Substitutions in a minibinder against a CBS domain protein from Nitrospirota

The target is a CBS domain-containing protein from Nitrospirota, possibly represented here by a single domain, with this sequence: MVDQQALAALRESKFGRLTVGQLMEKDVQFGFKDQKAGVLANLMMEGFGSVPIVDRMNRLIGIVSEFDLLKAVRKGQHLNEVPAGDVMTSHPISLTQDTNILTAIDVLQNNHLIRAPVVDASGKLVGIIARSDILRGYLQTISS

The binder is a 63-residue minibinder that starts from this sequence: MTKEELMEFFMSLSKKEKKELLRKYAKKYKVKPEYFDINNPKISDEDLFSVYYAFIRLFRRNQ

A model of the two together, with the target as the first chain:
């Protein structure tokens, strides 16, 4: 059962008015499509998770996840010989800095994403936002 | 330093200086340079910067 009055109050709350740009991590690791997939695998082993792929103008063109890399391995590809562009997910689901945080929750949950890259109006990579960033933002608004 | 400040610094280096800097980081963290394609003679400065940025992020986490 959906409580429309509670939803309206949420939209007007301090938390409900936050944007992705206010909660995102701006210090995001990135890669390029001509990098060998093995380089990205090594970056992930150092704890960086999935890696957004950008072009020379810093525009988001893809993302490489552990699943993408393991798929390539399962096909018998040698990660040190295959470019990231051949294994990446093209046209990744992304958010913008201006995206309302409630919308961001819906995007992450409906697409089963732990995190998503964040782009500006020109499509340039400006951050990454994870479920944990959003929860941290929520907790900060109720403690202030 | 911001990503932009790091890029400005890194891009000011020659290709040789870029690779030498990355080899020093690789040695510091006990990783082989070939894991990051540093010795590839055709590697672009942008690809080298991606690796540099990863080492900087690793350095920050180990502070």

The site comprises the target's loop from Asp27 to Lys36, a helix bearing Asn42 and Leu43, and further loop residues Glu46, Phe48, Arg56 and Asn58. The binder meets it mainly with its third helix and a preceding loop. All structures and outcomes here are computed predictions, and no binding has been measured. Each design is made from the running best, initially the starting sequence, and compared with it. Substitutions always refer to the binder.

The first design, Y53W, replaces a third-helix tyrosine that hydrogen-bonds to target Asp27 and rests against Phe30. Predicted affinity is about the same, and the tyrosine stays. The tryptophan contacts target Asp27, Gln29 and Phe30 and bonds to the Val28 backbone, but binder Lys3 loses its hydrogen bond to target Asn58 and binder Arg57 its salt bridge to Asp27. The gains and losses may cancel.

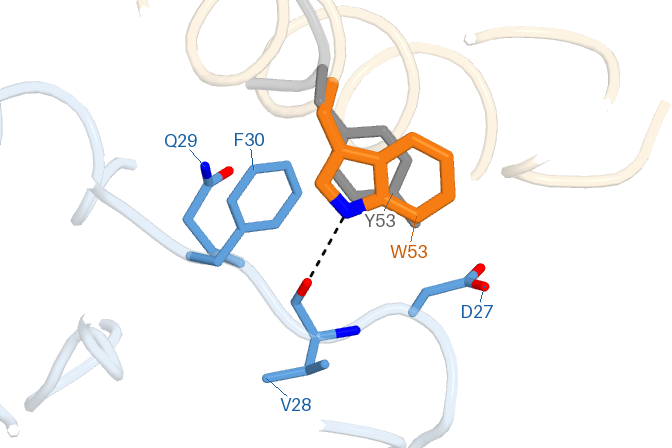
Y53W beside target Asp27, Val28, Gln29 and Phe30, with the old side chain in gray, the new one in orange and target residues in blue. These views use one predicted model apiece and draw its polar contacts as dashes; the description keeps to bonds found in a majority of the models.

D37L+R61W changes a loop aspartate that forms a salt bridge with target Lys36, and a third-helix arginine that only grazes target Glu46 and Phe48. Computed binding goes down. The binder has no reliable placement, so its new contacts cannot be read. Losing the salt bridge may contribute, but this design does not separate the two substitutions.

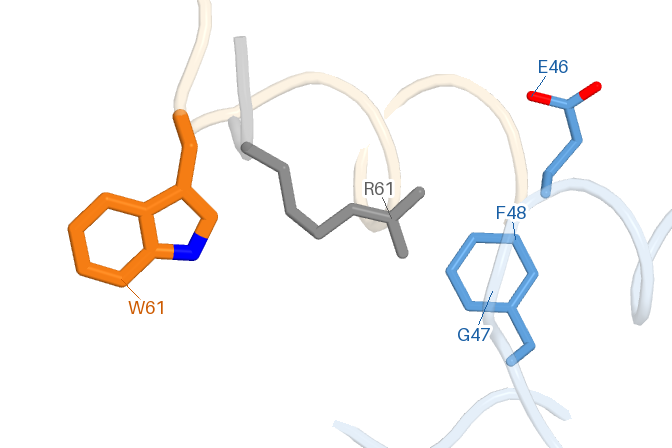
R61W overlaid on the earlier design's pose, near target Glu46, Gly47 and Phe48.

F36T puts threonine in place of a loop phenylalanine that lies against Asn42 and Leu43 on the target helix. The result is a poorer predicted binder, with an uncertain position on the target. A small, polar side chain probably cannot cover the surface that the ring covers.

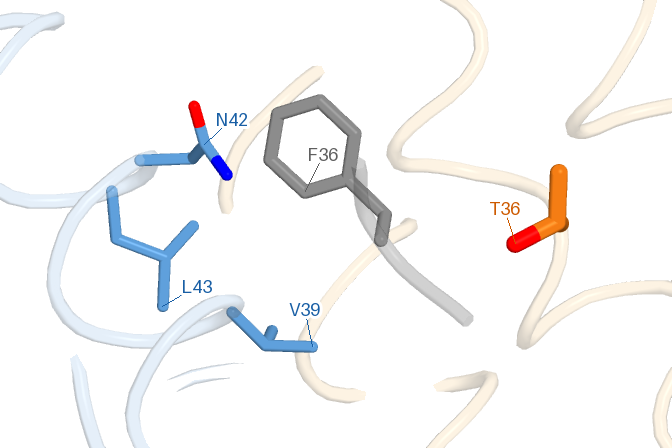
F36T overlaid on the earlier design's pose, near target Val39, Asn42 and Leu43.

D37S alters only the aspartate paired with target Lys36. Predicted affinity decreases, and no dependable complex emerges. Serine keeps the position polar but removes its charge, which suggests that the charge pair helps hold this loop to the target.

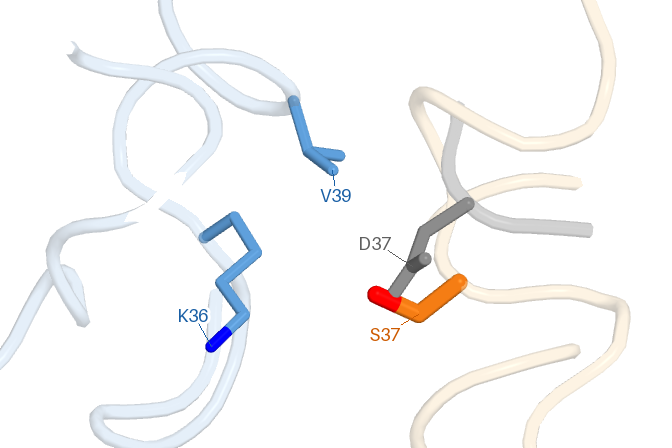
D37S with target Lys36 and Val39.

A54F enlarges a third-helix alanine whose contact is a backbone hydrogen bond to target Gln29. Computed binding goes up sharply, and this design becomes the running best. The ring reaches target Leu43 and Glu46, although binder Ser50 gives up a hydrogen bond to Gln29. Phenylalanine likely buries the leucine and the nonpolar stem of the glutamate, which a methyl group is too short to reach.

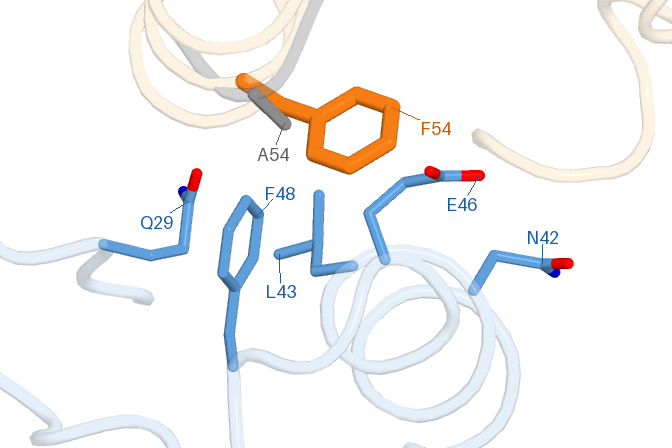
A54F among target Gln29, Leu43, Glu46 and Phe48.

R60I replaces an arginine near the end of the third helix that forms a salt bridge with target Asp27. Predicted affinity decreases greatly, and the binder cannot be placed with confidence. Isoleucine is short and uncharged, so it presumably leaves the target carboxylate without an important partner.

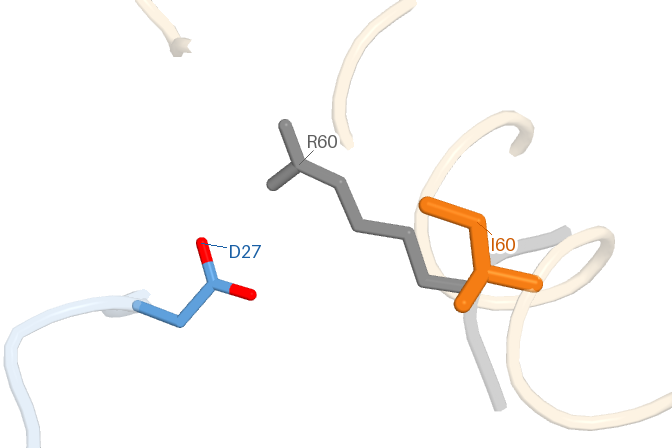
R60I with target Asp27.

R57K exchanges the arginine one turn earlier, which forms a salt bridge with target Asp27, bonds to its backbone and touches Gln29. Computed binding goes down. Lysine keeps these interactions and also meets target Phe48, while binder Ser50 regains its bond to Gln29 and binder Arg61 pairs with target Glu46. The contacts do not explain the decline.

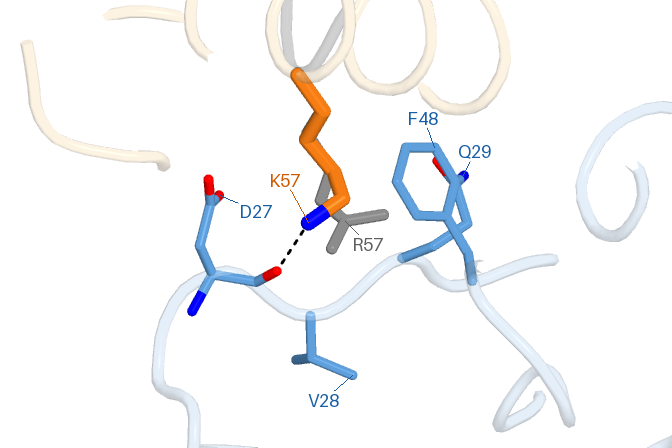
R57K beside target Asp27, Val28, Gln29 and Phe48.

D47N converts a third-helix aspartate that touches target Gln35 and sits close to target Asp34. This design is a better predicted binder and is carried forward. The asparagine still touches Gln35 and now hydrogen-bonds to Asp34. An amide of nearly the same shape probably turns repulsion between two acids into attraction.

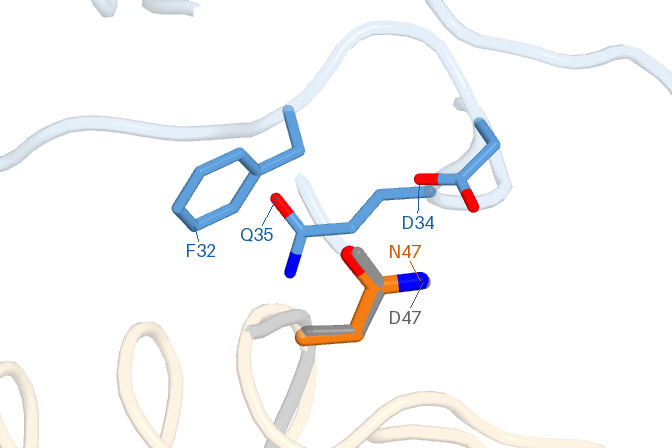
D47N beside target Phe32, Asp34 and Gln35.

Y35F removes the hydroxyl from a loop tyrosine that leans on target Asn42 and bonds to it through the binder's backbone. Predicted affinity hardly moves, and the substitution is not kept. Phenylalanine makes the same contacts, so the hydroxyl appears dispensable.

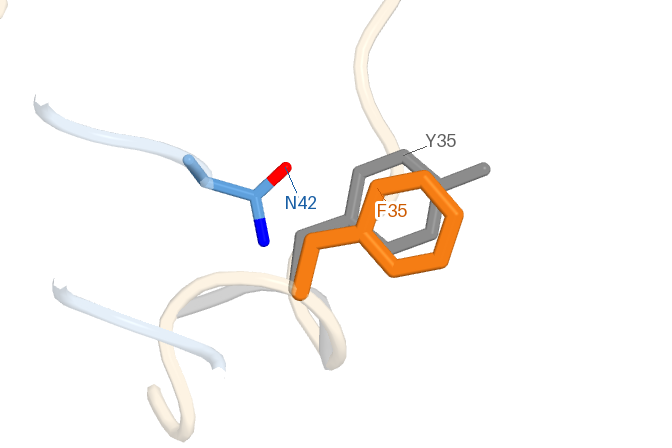
Y35F with target Asn42.

K3R changes a first-helix lysine that lies on target Phe30 and hydrogen-bonds to Asn58. Computed binding stays roughly level, leaving the running best unchanged. Arginine reproduces these contacts, suggesting that either long, basic side chain serves.

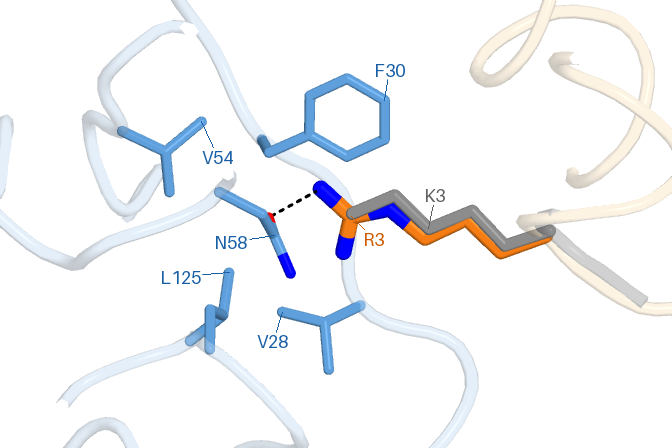
K3R near target Val28, Phe30 and Asn58.

V31I+R57L alters a loop valine with no steady target contact and the arginine that engages target Asp27, Gln29 and Phe48. The design is a much poorer predicted binder. It adopts a different pose, with binder Ile31 against target Arg131 and Ser132, and binder Leu57 against target Val2, Leu7 and Leu10. Loss of the charge pair with Asp27 is a plausible cause, though neither substitution is tested alone.

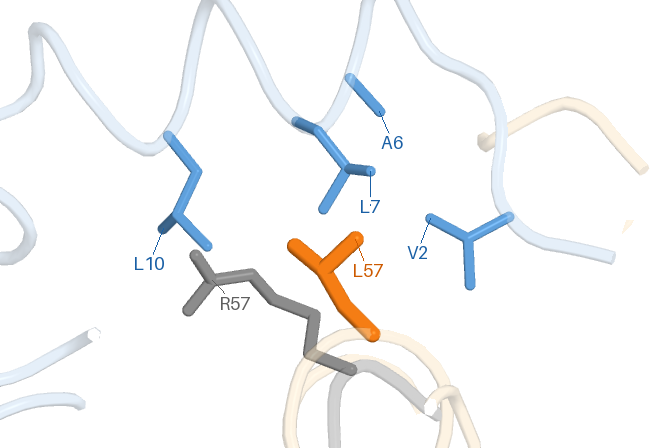
R57L near target Val2, Leu7 and Leu10, with the earlier binder overlaid on this design's pose.

F36I+Y53V replaces the ring that covers target Asn42 and Leu43 and the ring that meets target Asp27 and Phe30. Computed binding goes down steeply. Binder Ile36 only brushes target Val39, and binder Val53 still touches Phe30 but cannot bond to Asp27, although the bond from binder Ser50 to Gln29 returns. The branched side chains seem too short for these surfaces, but their shares of the loss are unknown.

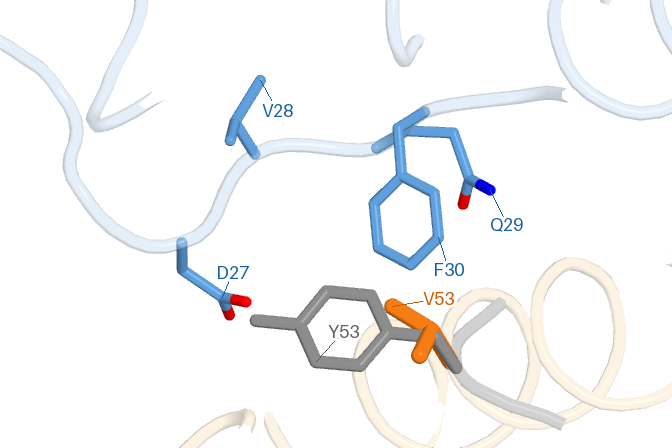
Y53V beside target Asp27, Val28, Gln29 and Phe30.

S50H changes a third-helix serine that sits against target Phe30 and Phe32 and hydrogen-bonds to Gln29, Gln35 and the Phe30 backbone. A large decrease in predicted affinity follows, with no trustworthy arrangement of the two chains. The serine is closely surrounded, and an imidazole ring probably does not fit.

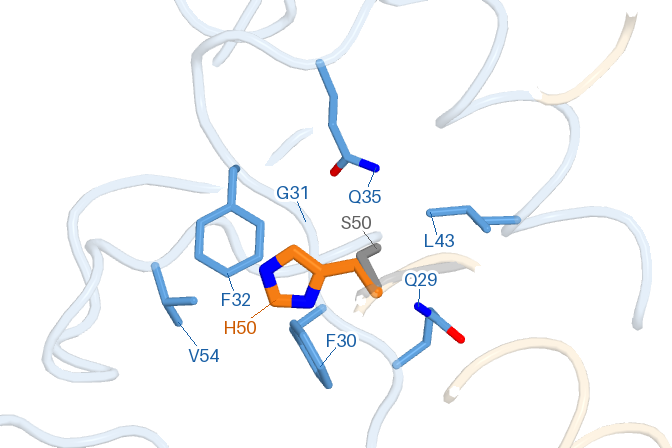
S50H overlaid on the earlier design's pose, among target Gln29, Phe30, Phe32 and Gln35.

E46K+R57E reverses two charges on the third helix, where binder Glu46 touches target Phe32 and pairs with target Arg56, and binder Arg57 pairs with target Asp27. Computed binding goes far down, and the binder's position is unresolved. In the former pose each new side chain would face a like charge, so either or both could be responsible.

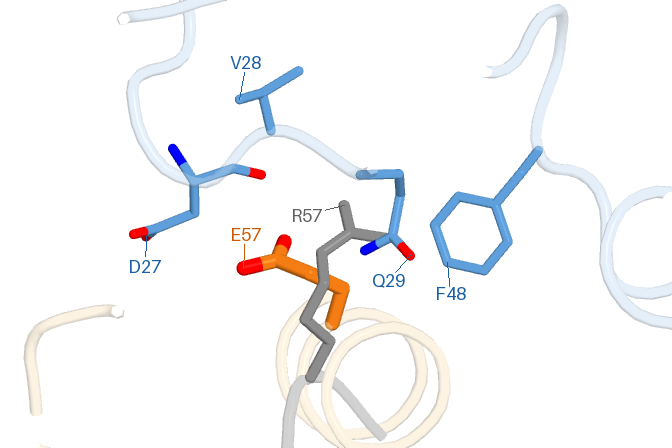
R57E beside target Asp27, Val28, Gln29 and Phe48.

Y35D puts aspartate in place of the loop tyrosine that contacts target Asn42. Predicted affinity increases, and the substitution joins A54F and D47N in the running best. The backbone hydrogen bond to Asn42 persists, while the packing against it is lost. The ring thus appears unnecessary, but no new contact accounts for the gain.

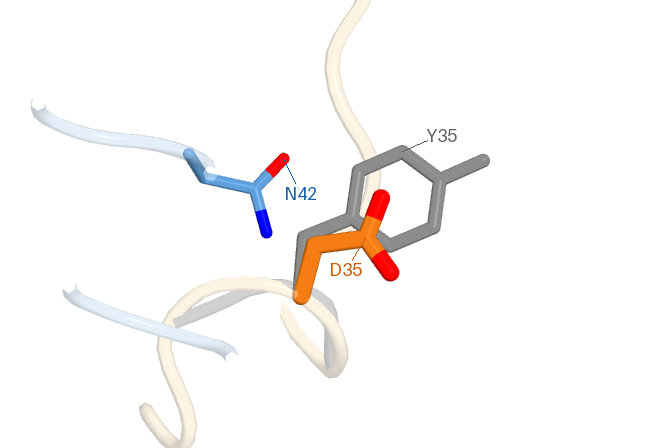
Y35D with target Asn42.

V31K+E46H changes the loop valine that lacks a steady partner and the binder glutamate that meets target Phe32 and Arg56. Computed binding goes up, and both substitutions are carried forward. Binder Lys31 forms a salt bridge with target Glu46, while binder His46 stays against Phe32 and Arg56 without the former salt bridge. Binder Asp35 and Tyr53 also settle against target Asn42 and Asp27, respectively. The new charge pair may outweigh the lost one, but neither substitution can be credited alone.

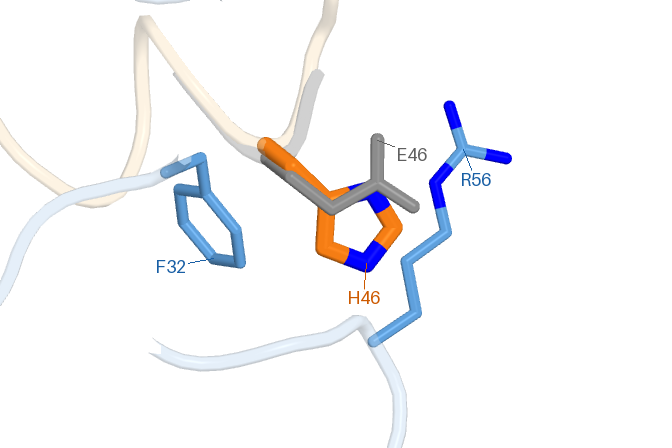
E46H with target Phe32 and Arg56.

F54R replaces the phenylalanine that now covers target Leu43, Glu46 and Phe48 and bonds through its backbone to Gln29. This is a far poorer predicted binder. The arginine touches Gln29 and Leu43, pairs with Glu46 and bonds to the backbones of target Leu43 and Met45. The Gln29 bond and Phe48 contact disappear, and binder Tyr53, Arg57 and Leu58 lose packing against target Asp27, Val28 and Glu46, respectively. Accommodating the broad guanidinium group may unseat the helix.

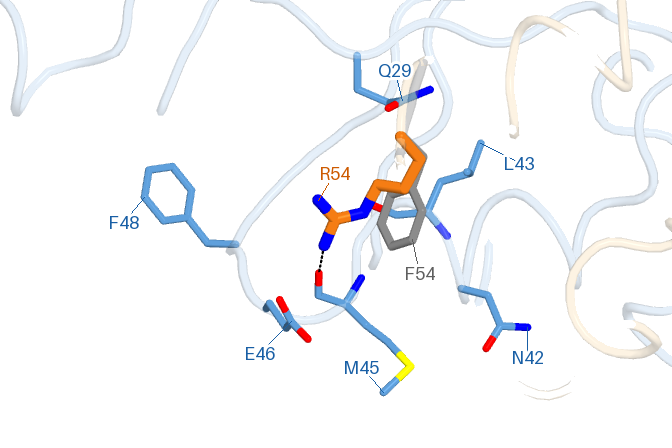
F54R among target Gln29, Leu43, Met45, Glu46 and Phe48.

F54K places lysine at the same position, in place of the ring over target Leu43, Glu46 and Phe48. Predicted affinity is essentially unchanged, and phenylalanine stays. Lysine makes the same new polar contacts as arginine and touches Leu43, but preserves the backbone bond to Gln29 and the packing of binder Leu58. Binder Tyr53 and Arg57 again lose some packing, and binder Arg61 loses its salt bridge to target Glu46. The slimmer side chain may disturb the helix less, letting its polar contacts offset the missing ring.

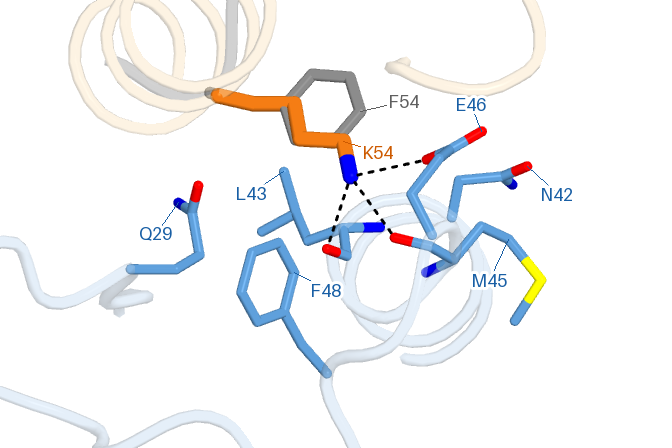
F54K among target Gln29, Leu43, Met45, Glu46 and Phe48.

The best design overall is V31K+Y35D+E46H+D47N+A54F. It is a far better predicted binder than the starting design, with a confidently modelled interface and this sequence: MTKEELMEFFMSLSKKEKKELLRKYAKKYKKKPEDFDINNPKISDHNLFSVYYFFIRLFRRNQ

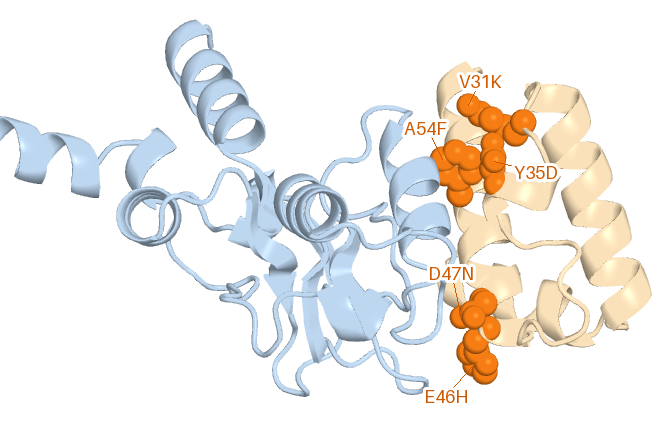
The whole final complex, with the target in pale blue, the binder in pale orange and side chains that differ from the start as orange spheres.

Against this target, the predictions favor an interface carried by the binder's third helix. The largest gain comes from phenylalanine at position 54, over target Leu43, Glu46 and Phe48; lysine does about as well there, while alanine and arginine do much worse. The predictions also favor a small serine at 50, tyrosine or tryptophan at 53 against target Phe30, arginines at 57 and 60 facing target Asp27, and a neutral asparagine at 47 beside target Asp34.

In the binder's loop, they favor phenylalanine at 36 against the target helix, aspartate at 37 opposite target Lys36, and aspartate over an aromatic ring at 35. Lysine at 31, reaching target Glu46, is favored in combination with histidine at binder position 46, and position 3 accepts lysine or arginine. They argue against bulk at 50, an acid at 47, shrinking the aromatic side chain at 36, and removing or reversing the charges that face target Asp27 and Lys36.